# A nanobody against an AbiEi family antitoxin domain

The target, a type IV toxin-antitoxin system AbiEi family protein from Gammaproteobacteria: MPEITYSCVEKSYLEVLKEVPKHVSFEHADALLQGLHNLSPRKLDALLKGCFNVKVKRLFFWLAERNQQPWFKYLRPEEYDLGAGKRVVAVDGRLESKWQITVPKEM

The starting nanobody, numbered sequentially along its chain: QVQLVESGGGLVQAGGSLRLSCAASGRTSSITAMGWFRQAQGKEREFVATIGFITGRAYYTNSVKGRFTISRDDATNTVYLQMNSLKPEDTAIYYCAAKRPSSGGTLREDQNYYYWGQGTQVTVSS

This is the structural model for those sequences.
């Protein structure tokens, strides 16, 4: 049988982040991540290295860290292209200085 | 624009210690890692140690593990390299380097560092 390539949970979650904030709320993306305790650092590393969307990478790291995900410690954020400057993701939000994105004031 | 200023180099006997400092000034919010590379006469520049500013993790080349310690003072954006049990083989020019957020790649490779100091000489006599 030929090998079957499956869309993995890691990739699916990063695709959700592309839709933040326009089609998916920050709160919805946060809630979805809360249950994802078993993501593969190896798959995440490969996906993040191939990701050119700066917003998605910064949102991912912010959400993963705030949710204290056990796999976060195996990632090396300093080794990915995080882009330059700050990114306004939440209109009228607060600046999350570590990740240089704006996020909702109450989060 | 970031400027890096090294200090603390000098002459020391084998077995001795030195502490290198690298102070970053300017737009330091654009730094995600700082580290040390060294170049001995006639050799390629090699990775020594680096510390990631996001995770706080330190990385070392094998030949210095257990002898060298890299640390960061977050308040001053100064990075230190404590070098203990120095050997003549540690003799080199030591360069401080800093990585930008937009640079991908391993923290162990000099091509992934954008800002560089002028270097400080460390000489270890036998």
């Amino acid at each position: 049988m030929p090998e079957i390539t499956y869309s993995c949970v890691e990739k699916s979650y990063l695709e959700v982040l592309k839709e933040v904030p326009k089609h998916v709320s920050f709160e919805h993306a946060d809630a979805l991540l809360q249950g994802l305790h078993n993501l593969s650092p190896r798959k995440l590393d490969a996906l993040l290295k191939g990701c050119f969307n700066v917003k998605v990478k910064r949102l991912f790291f912010w959400l993963a860290e705030r949710n204290q995900q056990p796999w976060f410690k195996y990632l090396r954020p300093e080794e990915y292209d995080l882009g330059a400057g700050k990114r306004v993701v939440a209109v009228d939000g607060r600046l999350e200085s570590k990740w240089q994105i704006t996020v909702p004031k109450e989060m | 624009q970031v400027q890096l200023v090294e200090s603390g180099g000098g002459l020391v006997q084998a077995g001795g210690s030195l502490r290198l400092s690298c102070a970053a000034s300017g737009r330091t919010s654009s730094i995600t890692a700082m580290g040390w590379f060294r170049q001995a006469q006639g050799k390629e520049r090699e990775f020594v140690a680096t510390i990631g500013f996001i995770t706080g993790r330190a990385y070392y080349t094998n030949s210095v593990k257990g002898r060298f310690t890299i640390s960061r003072d977050d308040a001053t954006n100064t990075v230190y390299l404590q070098m203990n049990s120095l050997k003549p083989e540690d003799t080199a020019i030591y360069y401080c380097a800093a990585k930008r957020p937009s640079s991908g790649g391993t923290l162990r490779e000099d091509q992934n560092y954008y800002y560089w100091g002028q270097g400080t000489q460390v000489t270890v006599s036998s």

The site centres on target residues 72–84, where short helical stretches and loops display R76, P77, E78 and E79, with K98 and W99 alongside. The binder's CDR2 lies against this patch through I54, T55, R57 and Y59, while its CDR3 runs along target E78, E79, L82 and G83.

Every structure and binding outcome here is predicted by computation, not measured. All edits are to the binder, and each mutant is compared with the working design, the best so far.

## CDR3 and its CDR2 neighbours

What does P101→N/S103→W do in CDR3? Predicted binding is reduced. N101 keeps proline's backbone hydrogen bond with target L82 and adds bonds to G83, while the large W103 only grazes target D81. The contacts do not explain the loss, though proline's rigidity may be missed.

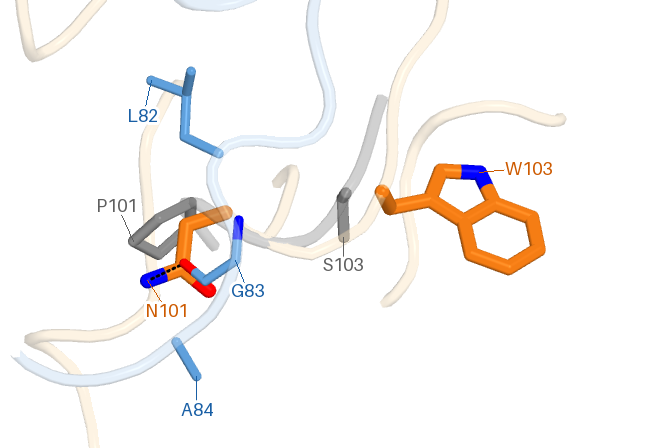
P101→N/S103→W near target L82, G83 and A84, with old side chains gray, new ones orange and target residues blue, as in all close-ups. Each close-up shows one of several predicted models, with close polar atoms joined by dashes; the description keeps to bonds found in a majority of the models.

How does T55→N/G105→A fare? Predicted binding is greatly reduced, and the mutant finds no reliable placement. In the working design, T55 in CDR2 rests on target P77 and E78, bonding to E78 through both backbone and side chain. G105 in CDR3 pairs backbones with target E79. Either edit could disturb a close fit.

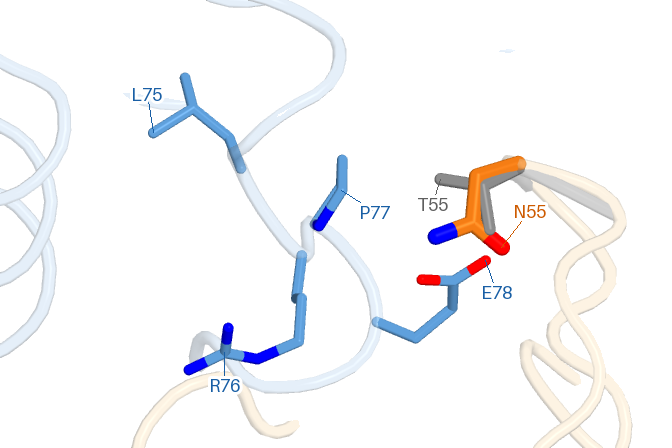
T55→N, laid onto the earlier pose, with target L75, R76, P77 and E78.

What follows from R57→A/L107→Y? Again predicted binding is sharply reduced, with no dependable model of the complex. Alanine cannot make R57's hydrogen bonds to the backbone of target K73 and L75. Tyrosine may also be too bulky where L107 lies against target E78, but the two effects cannot be separated.

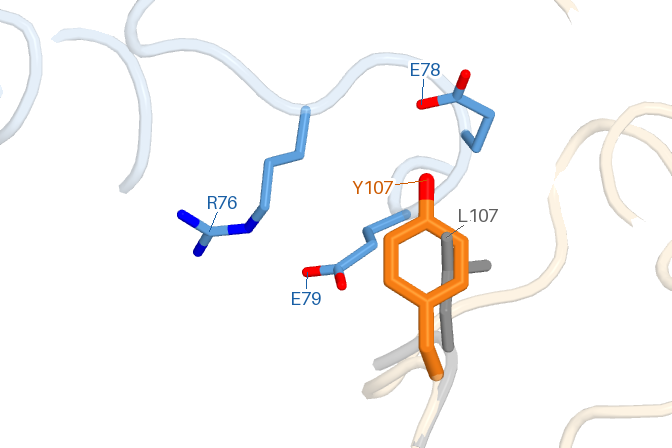
L107→Y, overlaid on the earlier pose, with target R76, E78 and E79.

And F53→H/K99→R/P101→R? Predicted binding is essentially unchanged. H53 skims target E78 as phenylalanine does, and R99 repeats lysine's bond to the E78 backbone. R101 packs on target L82 and bonds to the backbone of K98, while binder I54 loses its own bond to K98. Gains and losses may cancel, and the starting design stays.

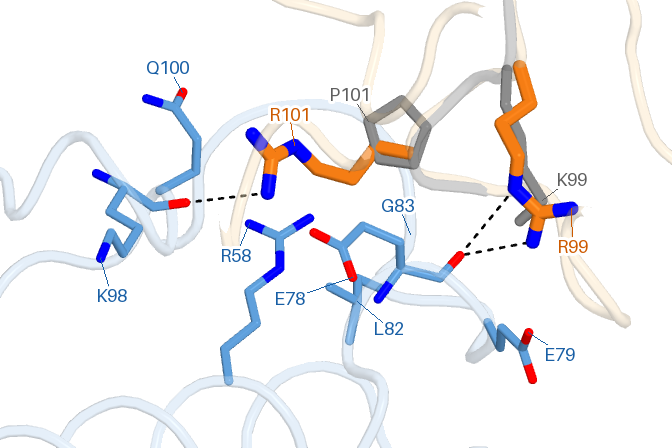
P101→R and K99→R with target E78, E79, L82, G83 and K98.

What about P101→R/S103→T? Predicted binding is improved, and this becomes the working design. R101 retains the backbone pairing with target L82, packs on L82 and G83, and reaches the K98 backbone, although binder I54 again loses its K98 bond. T103 only brushes the target. Arginine's reach plausibly helps, but the previous mutant has it too, so the accompanying edits matter.

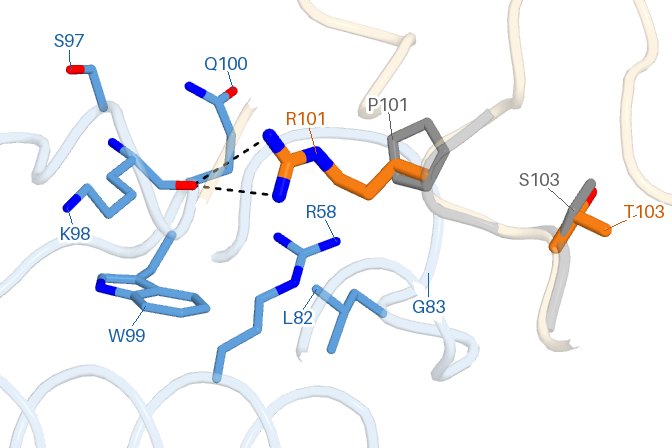
P101→R/S103→T with target L82, G83, K98 and W99.

## CDR3 along target residues 78–84

How does G104→D/L107→A compare? Predicted binding is strongly reduced. D104 packs on target Y80 and D81 and bonds to the D81 backbone, but brings one acid beside another. A107 keeps the backbone bond to target E79 while losing leucine's packing on E78 and E79. Binder R101 also sits near the like-charged target R58. Lost packing and repulsion may both contribute.

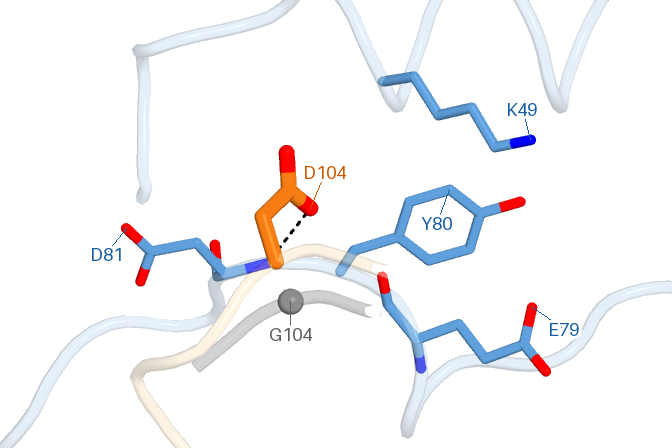
G104→D with target K49, E79, Y80 and D81.

What happens with R101→Y/S102→T/T103→L? The result is much reduced predicted binding. Y101 preserves the bonds to target L82 and K98 but leaves G83. T102 extends serine's packing from target G83 to A84, and L103 makes no lasting contact. These modest shifts do not account for so large a drop.

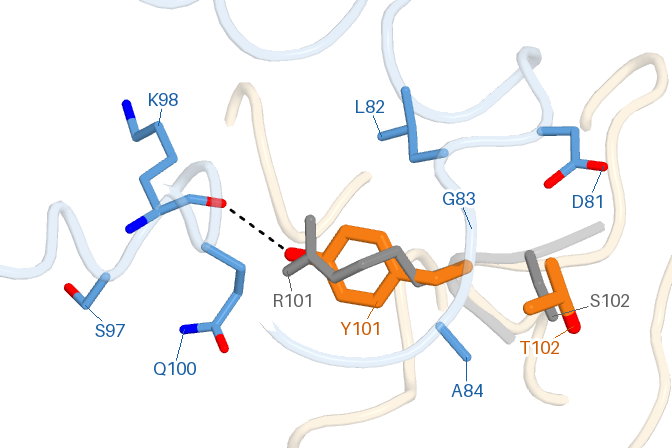
R101→Y and S102→T with target L82, G83, A84 and K98.

Where does T103→H/G104→N/G105→Y lead? Predicted binding is greatly reduced. H103 loses touch with the target, N104 bonds to the backbone of target K49 and D81, and Y105 still pairs with E79. Meanwhile, binder R101 loses its hold on target L82 and K98. Replacing both glycines may reshape the loop, since glycine permits backbone angles that other residues resist.

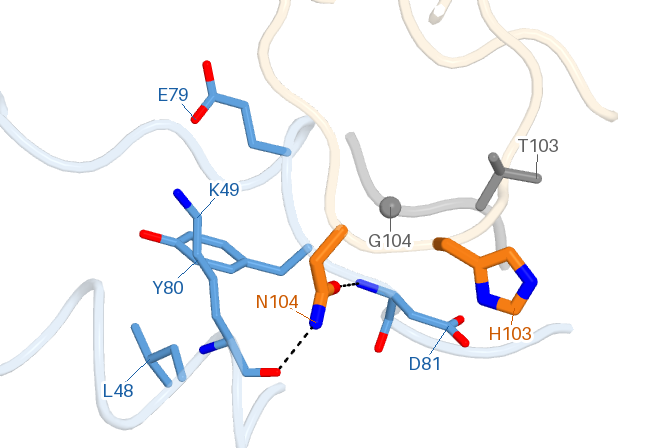
G104→N and T103→H with target K49, E79, Y80 and D81.

What is the effect of F53→V/R101→Y/S102→V? Predicted binding is steeply reduced. V53 remains marginal to target E78, Y101 again keeps arginine's hydrogen bonds, and V102 covers target G83 and A84. The contacts offer little explanation. Both Y101 mutants also carry a branched residue at 102, so either feature could be responsible.

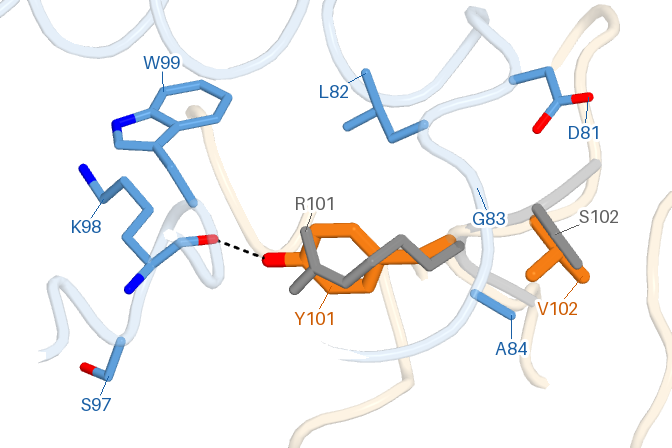
R101→Y and S102→V with target L82, G83, A84 and K98.

## The rim around target R76 and E78

What comes of T32→S/T106→S/R108→Y? Predicted binding is improved, and all three edits enter the working design. In CDR1, S32 packs on target E78, which threonine only grazes. In CDR3, S106 stays peripheral to target E79, and Y108 lightly meets target R76 where arginine has no stable contact. Removing a positive charge near R76 may help. The gain comes despite lost packing of binder I54 on P77 and binder R101 on L82.

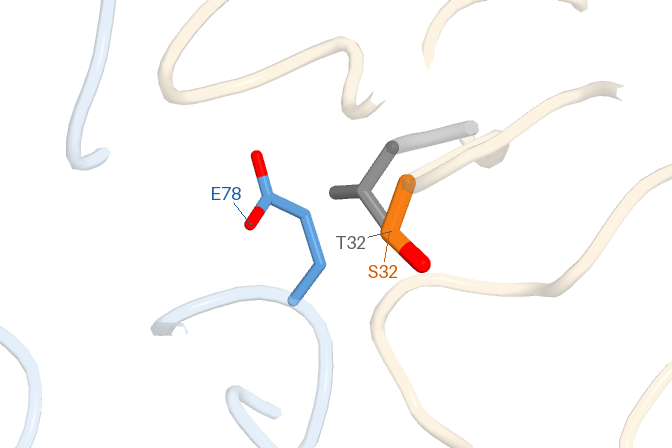
T32→S beside target E78.

## Position 101 and its surroundings

How does G52→N/F53→H/R101→W turn out? Predicted binding is severely reduced, and the binder has no trustworthy position. In the working design, G52 and F53 only skim target E78, while R101 bonds to L82 and K98. H53 appears earlier in a neutral mutant, which suggests crowding by N52 or W101 as the likelier cause.

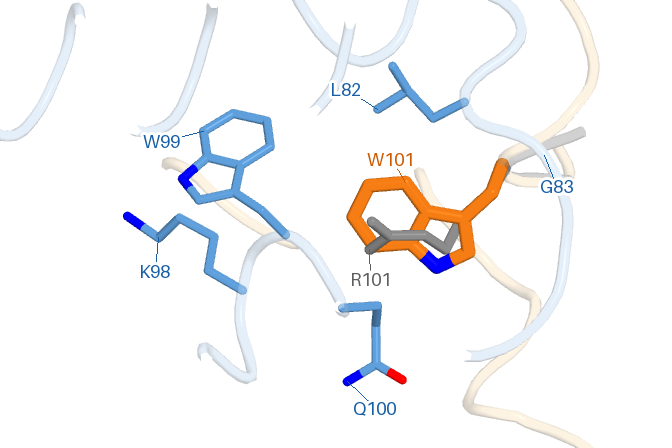
R101→W, superimposed on the earlier pose, with target L82, G83, K98 and W99.

What does R101→N/G104→L/Y108→E bring? Predicted binding is reduced. E108 forms a salt bridge with target R76, and L104 packs on target K49 and Y80. However, the shorter N101 no longer bonds to target K98, and binder S102 leaves G83. The new contacts apparently fail to offset the disturbance along CDR3.

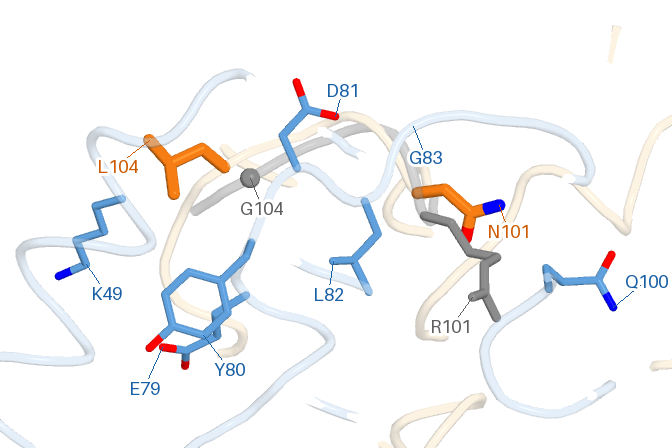
R101→N and G104→L with target K49, Y80, L82 and G83.

What about R101→K/G104→R/G105→K? This mutant has far lower predicted binding. K101 loses the bonds to target L82 and K98, and K105 loses the backbone pairing with E79. R104 reaches target K49, F52 and D81, but binder S102 and L107 lose their packing on G83 and E78, respectively. Positive charge near an acidic stretch seems no substitute for loop fit.

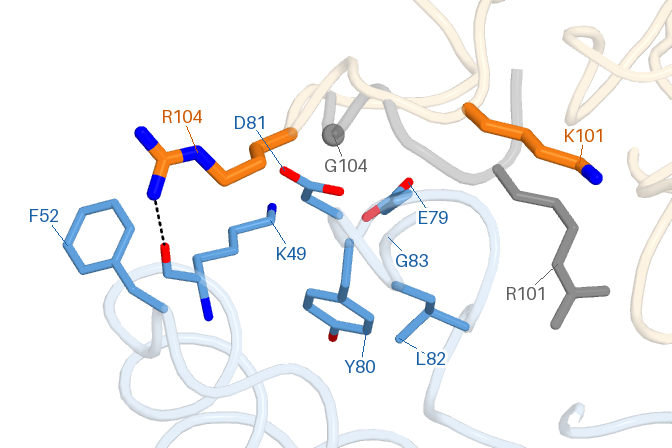
G104→R and R101→K with target K49, F52, D81 and L82.

How does S32→T/R101→L/Y108→R perform? Predicted binding is reduced by a wide margin. T32 still packs on target E78. L101 pairs with and packs on target L82, but its nonpolar side chain cannot bond to K98, and R108 gives up the light contact with R76. The two reversions may share responsibility with leucine.

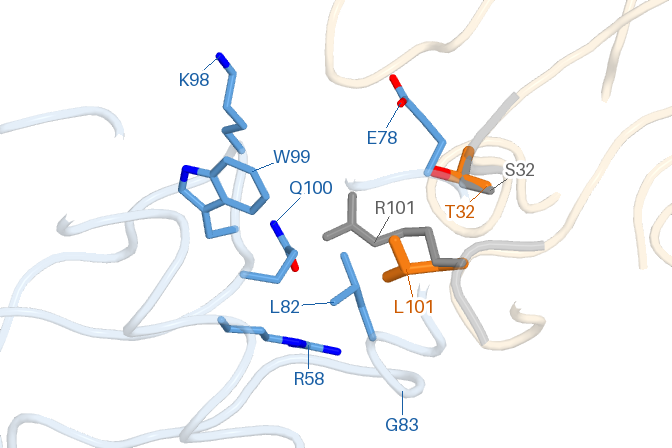
R101→L and S32→T with target E78, L82, G83 and K98.

## CDR1, CDR2 and the flank of CDR3

What results from S32→T/S106→T/Y108→N? Predicted binding is reduced. T32 and T106 pack on target E78 and E79, respectively, and binder I54 regains P77, but N108 has no persistent contact. The extra packing is evidently not enough. The result could reflect a preference for the serines, for Y108, or for both.

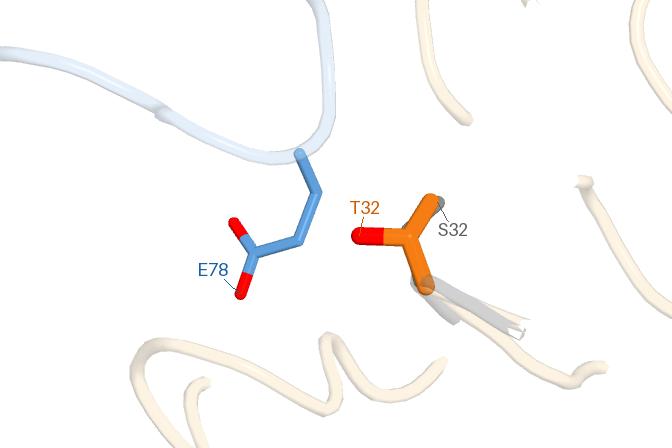
S32→T beside target E78.

What does S29→D/F53→L/I54→L do? Predicted binding is improved, and the edits are kept. D29 in CDR1 just reaches target Q100, while L53 stays marginal to E78. L54 keeps isoleucine's contacts with target E78 and W99, adds packing on P77, and exchanges packing on K98 for a hydrogen bond from its own backbone. Binder R57 gains a bond to the target F72 backbone. Leucine's different branching may seat CDR2 better, though no edit is tested alone.

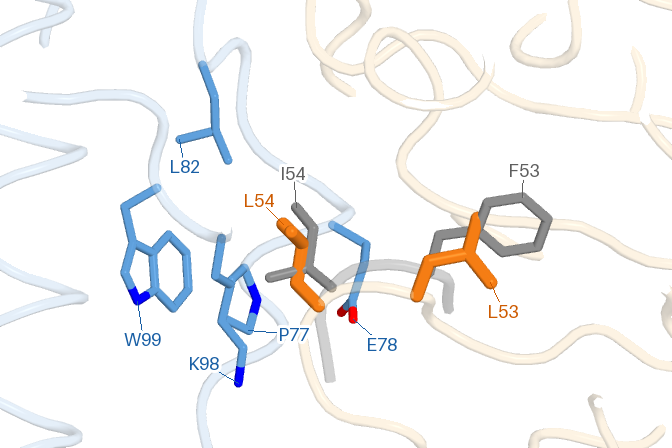
I54→L and F53→L with target P77, E78, K98 and W99.

## What this target wants

The best design carries S29→D/T32→S/F53→L/I54→L/P101→R/S103→T/T106→S/R108→Y. Its predicted binding is greatly improved over the start, and its interface is modelled with confidence.

Its sequence: QVQLVESGGGLVQAGGSLRLSCAASGRTDSISAMGWFRQAQGKEREFVATIGLLTGRAYYTNSVKGRFTISRDDATNTVYLQMNSLKPEDTAIYYCAAKRRSTGGSLYEDQNYYYWGQGTQVTVSS

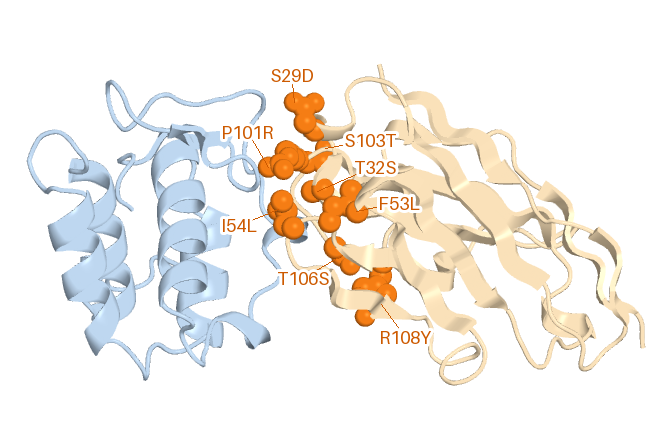
The final complex, with the target pale blue, the binder pale orange and side chains that differ from the start as orange spheres.

The predictions favor a binder that surrounds target E78 and hydrogen-bonds to the exposed backbone nearby. In CDR2, that means an aliphatic L54 against target P77 and W99, a small hydroxyl-bearing T55 at E78, a long hydrogen-bond donor in R57 for the backbone of F72, K73 and L75, and an aromatic Y59 on R76.

In CDR3, they favor K99 bonding to the target E78 backbone, R101 linking L82 and K98, a small S102 on G83, glycines at 104 and 105, and L107 covering E78 and E79. At the rim, serines at binder positions 32 and 106 go well with Y108.

The predictions disfavor mutants that replace R101, add side chains at 52, 104 or 105, branch position 102, or alter T55, R57 or L107. Because edits always come in groups, these are patterns rather than single-residue rules. Extra contacts often accompany weaker predicted binding, so preserving the fit of the loops appears to matter more than adding to it.